A minibinder against a thioesterase superfamily protein from Oceanospirillales

The site on this Oceanospirillales thioesterase superfamily protein poses a mixed chemical problem. An exposed strand edge offers backbone hydrogen bonds, while hydrophobic side chains, acidic groups and the glycine-rich start of a helix lie close around it. A binder has to cover this surface while making up for the water it displaces.

Target sequence: MKKLDESNPEPRGELQLRVMARPADANPNGDISGGWLVTQMDTAASIVANRLSNGRTATMAIGDMSFVRPIKVGSVVCCYTHVISMGRSSVRIMVEVWSRMPEDEERQKVTEAEFVYVAIDDNRRIRSLEPRAPLVAAK

Starting binder, 92 residues: GRLVTKEEMEQARKELEKILENASDDMENSETKKKVATDFDADLVNQFGFIKSMDALFEGDQIFLKFKLPAGYTVYVHVKGKKLISLEFKKN

Modelled complex:
């Protein structure tokens, strides 16, 4: 279980997604599901993964994502990403979720999780992240 | 913590089977597999309230999920194609 740390007052990484939780996103009991949040995080990280792979990727794994507290309707949810590592065909991306609830003055870190993507071709087979020639060294 | 009843386990199984029945036939599609996972997460939240954590692995037409519940249970799911292979509740 990942610990939310008060000593980390700013998001790490780049903002990829900013969205408000709407009534339509809530279940019949008025709660925003963890599944909704996972969808936002996956969207945010897939943007980065697709860019790095120069093409299609598939989500391979979602790490141990701890749900600290429910997201309320009206909350603004921000997903920040940073790349943890890259393999031959895979990208591991940390997603940090920060949110400001309607009644709060300040945003809080809600959760974080690692997402793993694999580069795939048009037949959904795994391919190398860099199908082109390597980057040319500075001249 | 409280015991999860056999009726609650069976309800969870029925909900997952409904999700799979309604899912796209293209179970190798990443979006299809993710939707199954997120829909079932939502059903577990509806049934058990807060879910402490989730892990997912998507491989081919297979889905492997692990959810930690507040009552000290871990729920393990294995799906292949549109078929539920196993759904197990294990108490710590």

The binder lays its first strand along the target's strand edge and rests its second helix beside it. All structures and binding effects here are computed, and however reasonable they look, none has been measured. Each mutant is compared with the reference, the best design up to that point.

When D55S is introduced, the complex with the target is predicted to be much tighter. Asp55, on the binder's first strand, lies against target Asp64, putting two negative charges together. Serine still touches Asp64 but is neutral, so relief of repulsion is the likely explanation. This mutant becomes the reference.

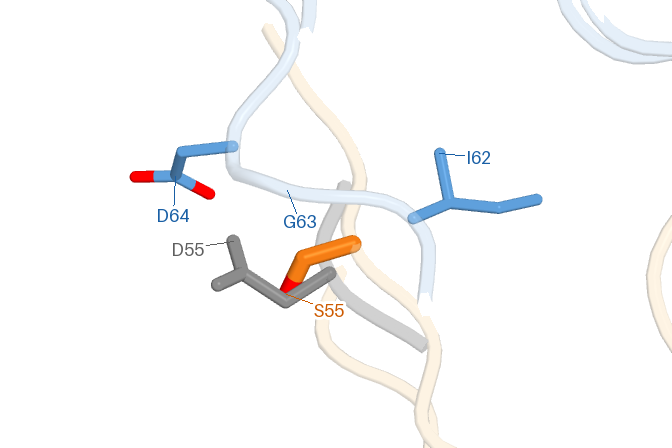
D55S beside target Ile62, Gly63 and Asp64, with the old side chain gray, the new one orange and target residues blue. The close-ups each come from a single predicted structure, whose polar contacts are dashed; some don't hold up in repeat predictions, and the text doesn't count them.

Mutant G49A/F50M is predicted to lower affinity sharply and is set aside. In the reference, Phe50 in the loop after the binder's second helix rests on target Phe67, Arg69 and Pro70, while Gly49 grazes target Asn27. The mutant cannot be placed reliably on the target. Losing either glycine's backbone freedom or the aromatic ring could be responsible.

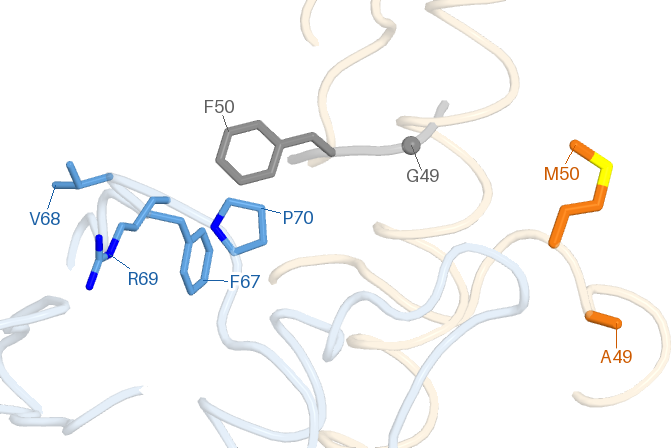
G49A/F50M laid onto the reference pose, with target Phe67, Val68, Arg69 and Pro70.

In the N46Q/G49S mutant, modelled recognition of the target is far poorer, and the reference stands. Binder Asn46 and Gly49 only brush target Asn27, yet replacing them leaves no trustworthy binding mode. This mutant and the previous one both remove Gly49, which suggests that the loop needs a conformation that glycine adopts easily, although neither isolates that change.

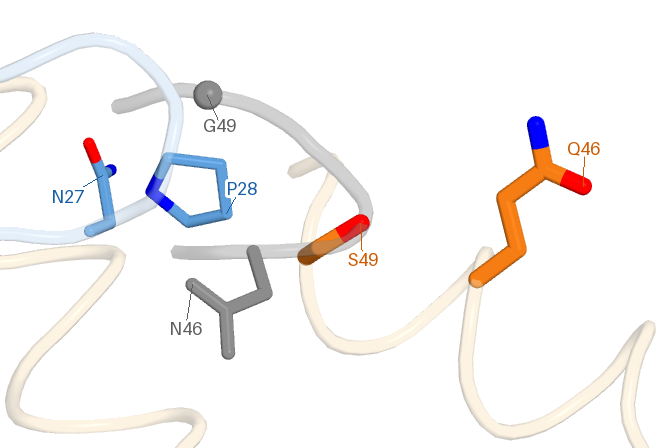
N46Q/G49S laid onto the reference pose, with target Asn27 and Pro28.

With L57W/K66R, the computed complex is about as tight as before. Tryptophan on the binder's first strand lies against target Met60 and Ala61, which leucine hardly reaches, and binder Thr38 gains contact with target Val38. On the second strand, arginine keeps lysine's salt bridge to target Asp64. The added contact brings no clear benefit, and the pair is not kept.

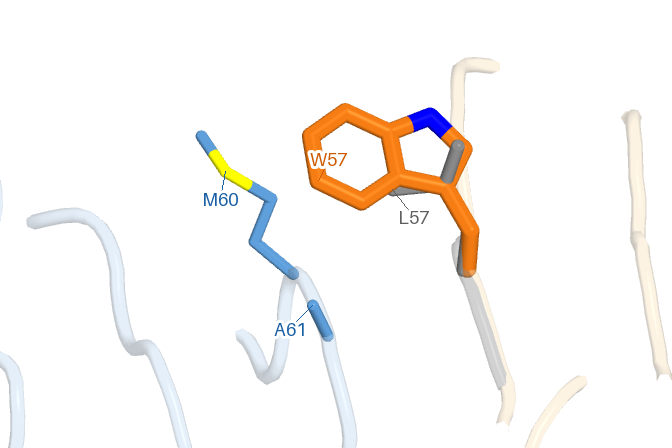
L57W with target Met60 and Ala61.

Mutant N46E/M54I is classed as strongly affinity-lowering in the prediction and is dropped. Binder Met54 reaches both Val38 and Phe67 of the target. The shorter, branched isoleucine keeps Phe67 and the backbone hydrogen bond to target Met65 but loses Val38, while binder Glu46 finds no lasting partner. Binder Thr38 and Asp41 also lose contacts with target Gly35 and Gly34, respectively. The helix may be seated less well, through either mutation.

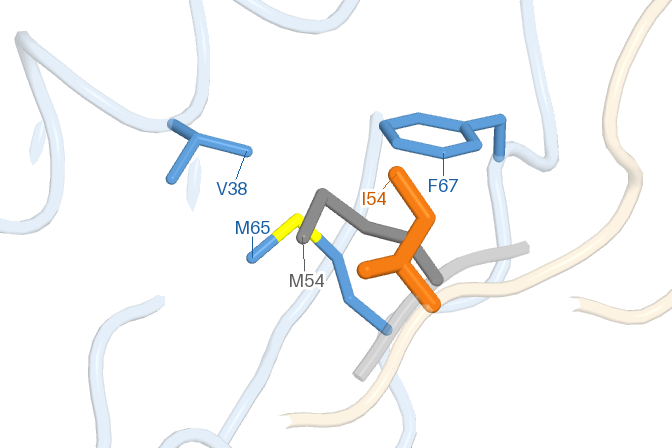
M54I with target Val38, Met65 and Phe67.

In the E28Y/I51L mutant, predicted recognition is essentially intact. Both positions lie in binder loops at the margin of the interface, with residue 28 skimming target Arg124 and residue 51 skimming target Phe67 before and after. Such light contact probably leaves little to gain or lose. The reference is unchanged.

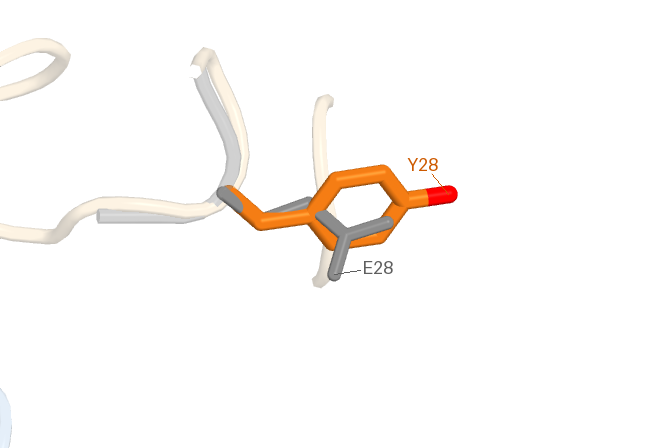
E28Y, with no target residue near enough to draw.

When D41L/F50Q is introduced, the modelled complex is much tighter. Asp41 on the binder's second helix hydrogen-bonds to the backbone of target Gly34 and Gly35. Leucine gives up those bonds and settles against Gly34 and Phe67, while binder Gln50 only brushes target Phe67 and Val68. Binder Ser55 and Leu57 gain contact with target Gly63 and Met60, and binder Val45 and Met54 lose it with target Ser33 and Val38. Leucine plausibly takes over the covering of Phe67 from the lost phenylalanine, though the two effects cannot be separated. Both mutations enter the reference.

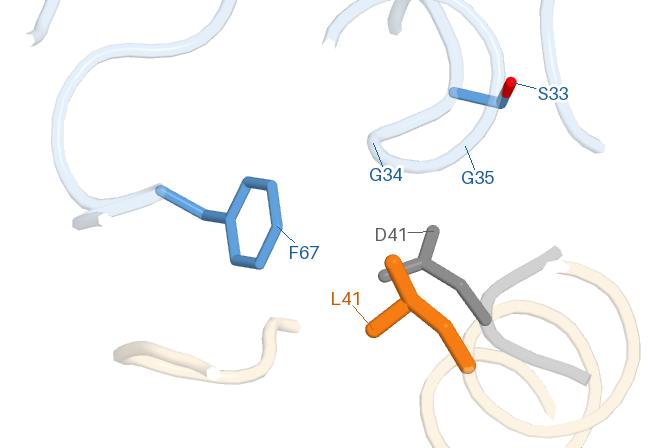
D41L with target Ser33, Gly34, Gly35 and Phe67.

Mutant S53Q/K66R is expected to reduce affinity greatly and is not retained. Binder residue 53, on the first strand, makes only glancing contact with the target strand as serine or glutamine, and the salt bridge from binder residue 66 to target Asp64 persists. The contacts do not explain the loss. Since K66R is tolerated alongside L57W, suspicion falls on S53Q.

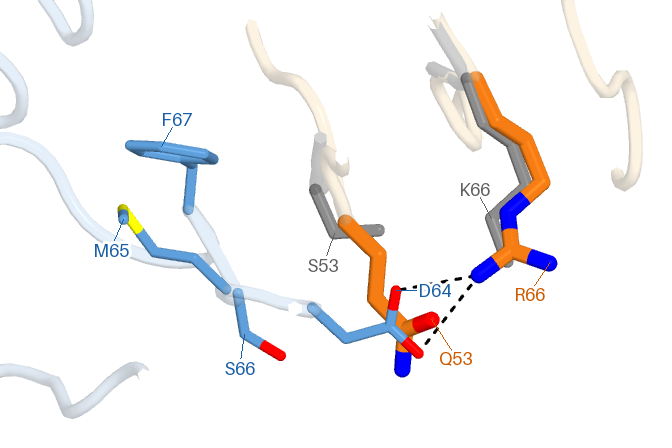
S53Q/K66R with target Asp64, Met65, Ser66 and Phe67.

With S53I alone, computed recognition is far poorer, so serine stays. Binder Ser53 lies lightly against target Met65, Ser66 and Phe67, and the isoleucine mutant has no dependable placement. Both a larger polar residue and a larger hydrophobic one accompany heavy losses here, suggesting that the paired strands favor a small side chain at this point.

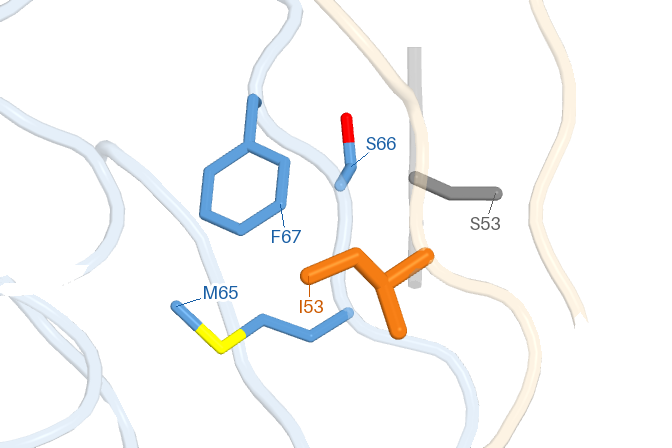
S53I laid onto the reference pose, with target Met65, Ser66 and Phe67.

Introducing S30R/L57E gives a much weaker predicted complex, and the reference holds. Ser30, on the binder's second helix, hydrogen-bonds to the backbone of target Thr59, whereas arginine bonds to that of Thr57. Binder Glu57 largely gives up leucine's contact with target Met60. Binder Lys34 also loses its hold on Thr59, and binder Phe58 its packing against Met60. A displaced helix and a charge beside methionine are both possible causes.

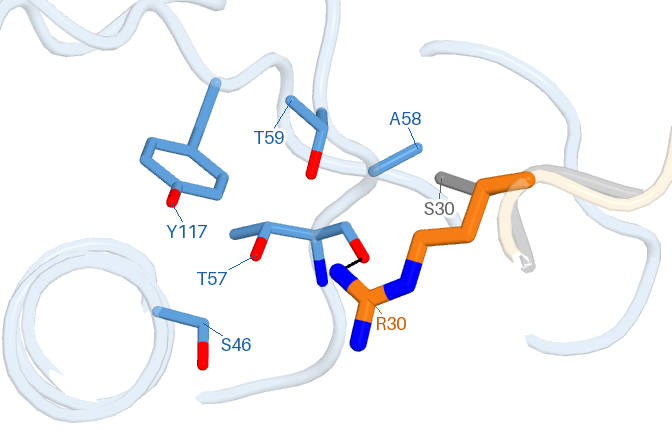
S30R with target Ser46, Thr57, Ala58, Thr59 and Tyr117.

Mutant M54W/A56R is modelled as severely affinity-lowering and is discarded. Both binder residues belong to the strand pairing: Met54 bonds to the backbone of target Met65 and touches Phe67, while Ala56 bonds to and rests on target Ile62. No reliable arrangement emerges for the mutant. The two bulky replacements may hold the strands apart, but their shares are unknown.

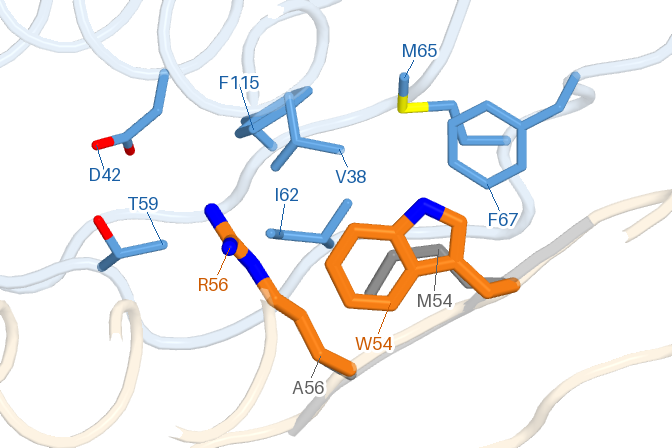
M54W/A56R laid onto the reference pose, with target Val38, Asp42, Thr59, Ile62, Met65, Phe67 and Phe115.

In the S86G mutant, recognition is predicted to stay about the same. This position on the binder's fourth strand has no persistent target contact in either form. Elsewhere, binder Ser53 gains a hydrogen bond to target Asp64 as binder Ser55 loses its contacts with Gly63 and Asp64, changes that may offset each other. Ser86 is retained.

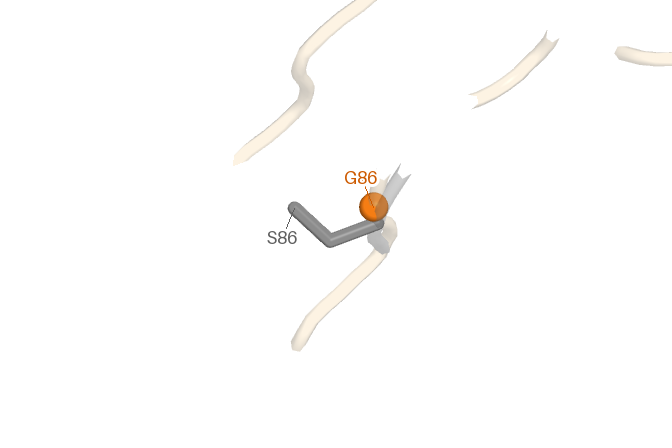
S86G, with no target residue near enough to draw.

When A56M is introduced, the computed complex is weaker, and alanine stays. Methionine preserves the backbone bond and packing with target Ile62, but the surroundings rearrange. Binder Leu41 leaves target Phe67, and binder Ser55 loses its contact with target Gly63 and its hydrogen bond to Asp64. New contacts from binder Gln50 and Ile51 to Phe67, and from Met54 to target Val38, apparently do not compensate. As with M54W/A56R, the result suggests limited room at position 56.

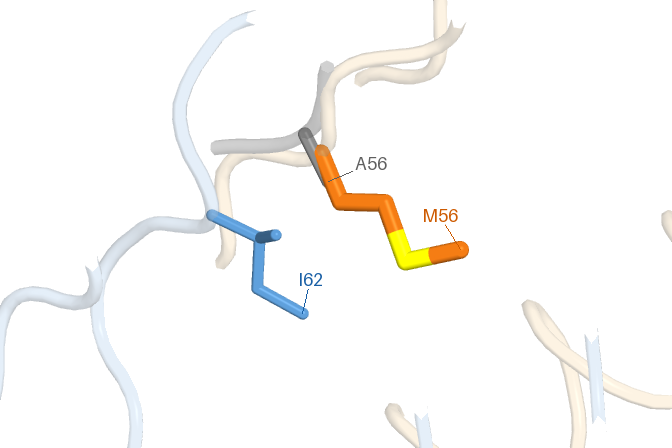
A56M with target Ile62.

Mutant K34L/A42D is predicted to enhance affinity. On the binder's second helix, Leu34 still touches target Asp42 but gives up lysine's salt bridge to it and hydrogen bond to target Thr59. The binder's own new Asp42 hydrogen-bonds to target Ser33 and the backbone of Gly34 and Gly35, where alanine has no stable contact. A carboxylate suits the free backbone NH groups at the start of a helix, which may outweigh the lost bridge. Binder Glu31 also no longer sits near the like charge of target Asp42. Neither mutation is tested alone, and both join the reference.

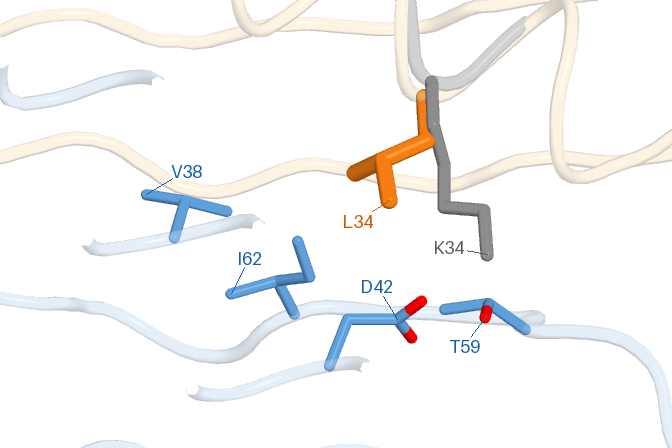
K34L with target Val38, Asp42, Thr59 and Ile62.

In the D26I/L34V mutant, modelled recognition is preserved without clear gain, and the pair is left out. Isoleucine removes the salt bridge between binder loop residue Asp26 and target Arg124, while valine shifts the contact of binder residue 34 from target Asp42 to Thr59. Unless the effects cancel, the bridge seems dispensable and either aliphatic residue serves at 34.

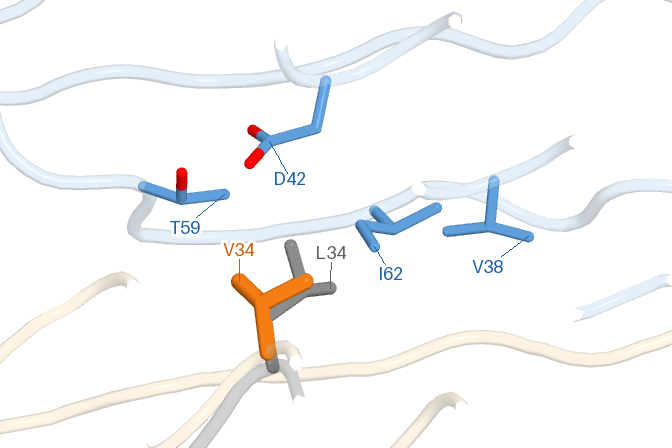
L34V with target Val38, Asp42, Thr59 and Ile62.

With N46D in place, the predicted complex is hardly different in strength. Both side chains at this position on the binder's second helix only graze target Pro28, so the new charge probably remains in water. Binder Ser30 loses its hydrogen bond to the target Thr59 backbone at no evident cost. The reference keeps Asn46.

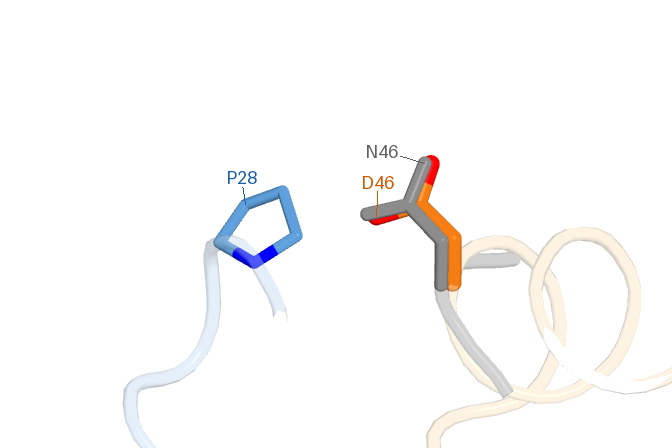
N46D with target Pro28.

Mutant D26E/K52W is computed to be affinity-preserving and is not carried forward. Binder Glu26 does not maintain the salt bridge to target Arg124, again suggesting that it matters little. Binder Trp52 makes the same backbone hydrogen bond to target Phe67 as lysine does, which may explain why so different a side chain is tolerated.

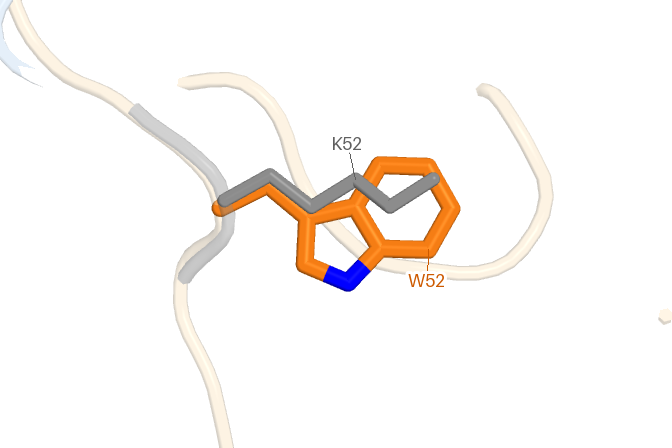
K52W, with no target residue near enough to draw.

In the F58M mutant, recognition is expected to remain intact. Methionine on the binder's first strand keeps the backbone bond to target Met60 and the contact with Thr59, but not the ring's packing against Met60. Binder Ser30 loses its contacts with Thr59, while binder Lys66 gains a salt bridge to target Asp64. A flexible hydrophobic residue appears adequate here, and the reference keeps Phe58.

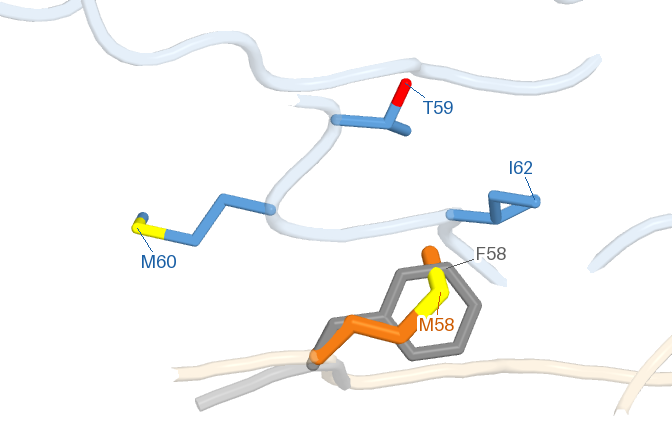
F58M with target Thr59, Met60 and Ile62.

The best design overall is K34L/D41L/A42D/F50Q/D55S. Its interface is modelled with confidence, and it is predicted to bind far better than the start.

Final sequence: GRLVTKEEMEQARKELEKILENASDDMENSETKLKVATDFLDDLVNQFGQIKSMSALFEGDQIFLKFKLPAGYTVYVHVKGKKLISLEFKKN

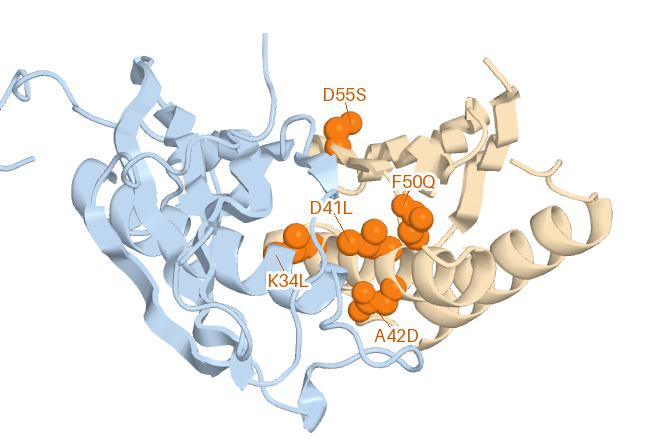
The whole final complex, with the target pale blue, the binder pale orange and side chains that differ from the start as orange spheres.

Against this target, the predictions favor a binder strand whose residues 52, 54, 56 and 58 pair through their backbones with target Phe67, Met65, Ile62 and Met60. Along that strand they favor small residues at 53 and 56, methionine at 54, hydrophobic side chains at 57 and 58, and a neutral serine at 55 beside target Asp64. On the binder's helix, the preferred combination has serine at 30, an aliphatic residue at 34, leucine at 41 against target Phe67, and aspartate at 42 facing the start of the target helix, with the unvaried Thr38 resting on target Gly35 and Val38. Many of these preferences, like that for glutamine at 50, rest on paired mutations.

Binder positions 26, 28, 51, 52 and 86 tolerate the replacements tried. The predictions argue against an acid at 55 and extra bulk at 53 or 56 and, less directly, against replacing Gly49 or Met54, or placing arginine at 30 together with glutamate at 57.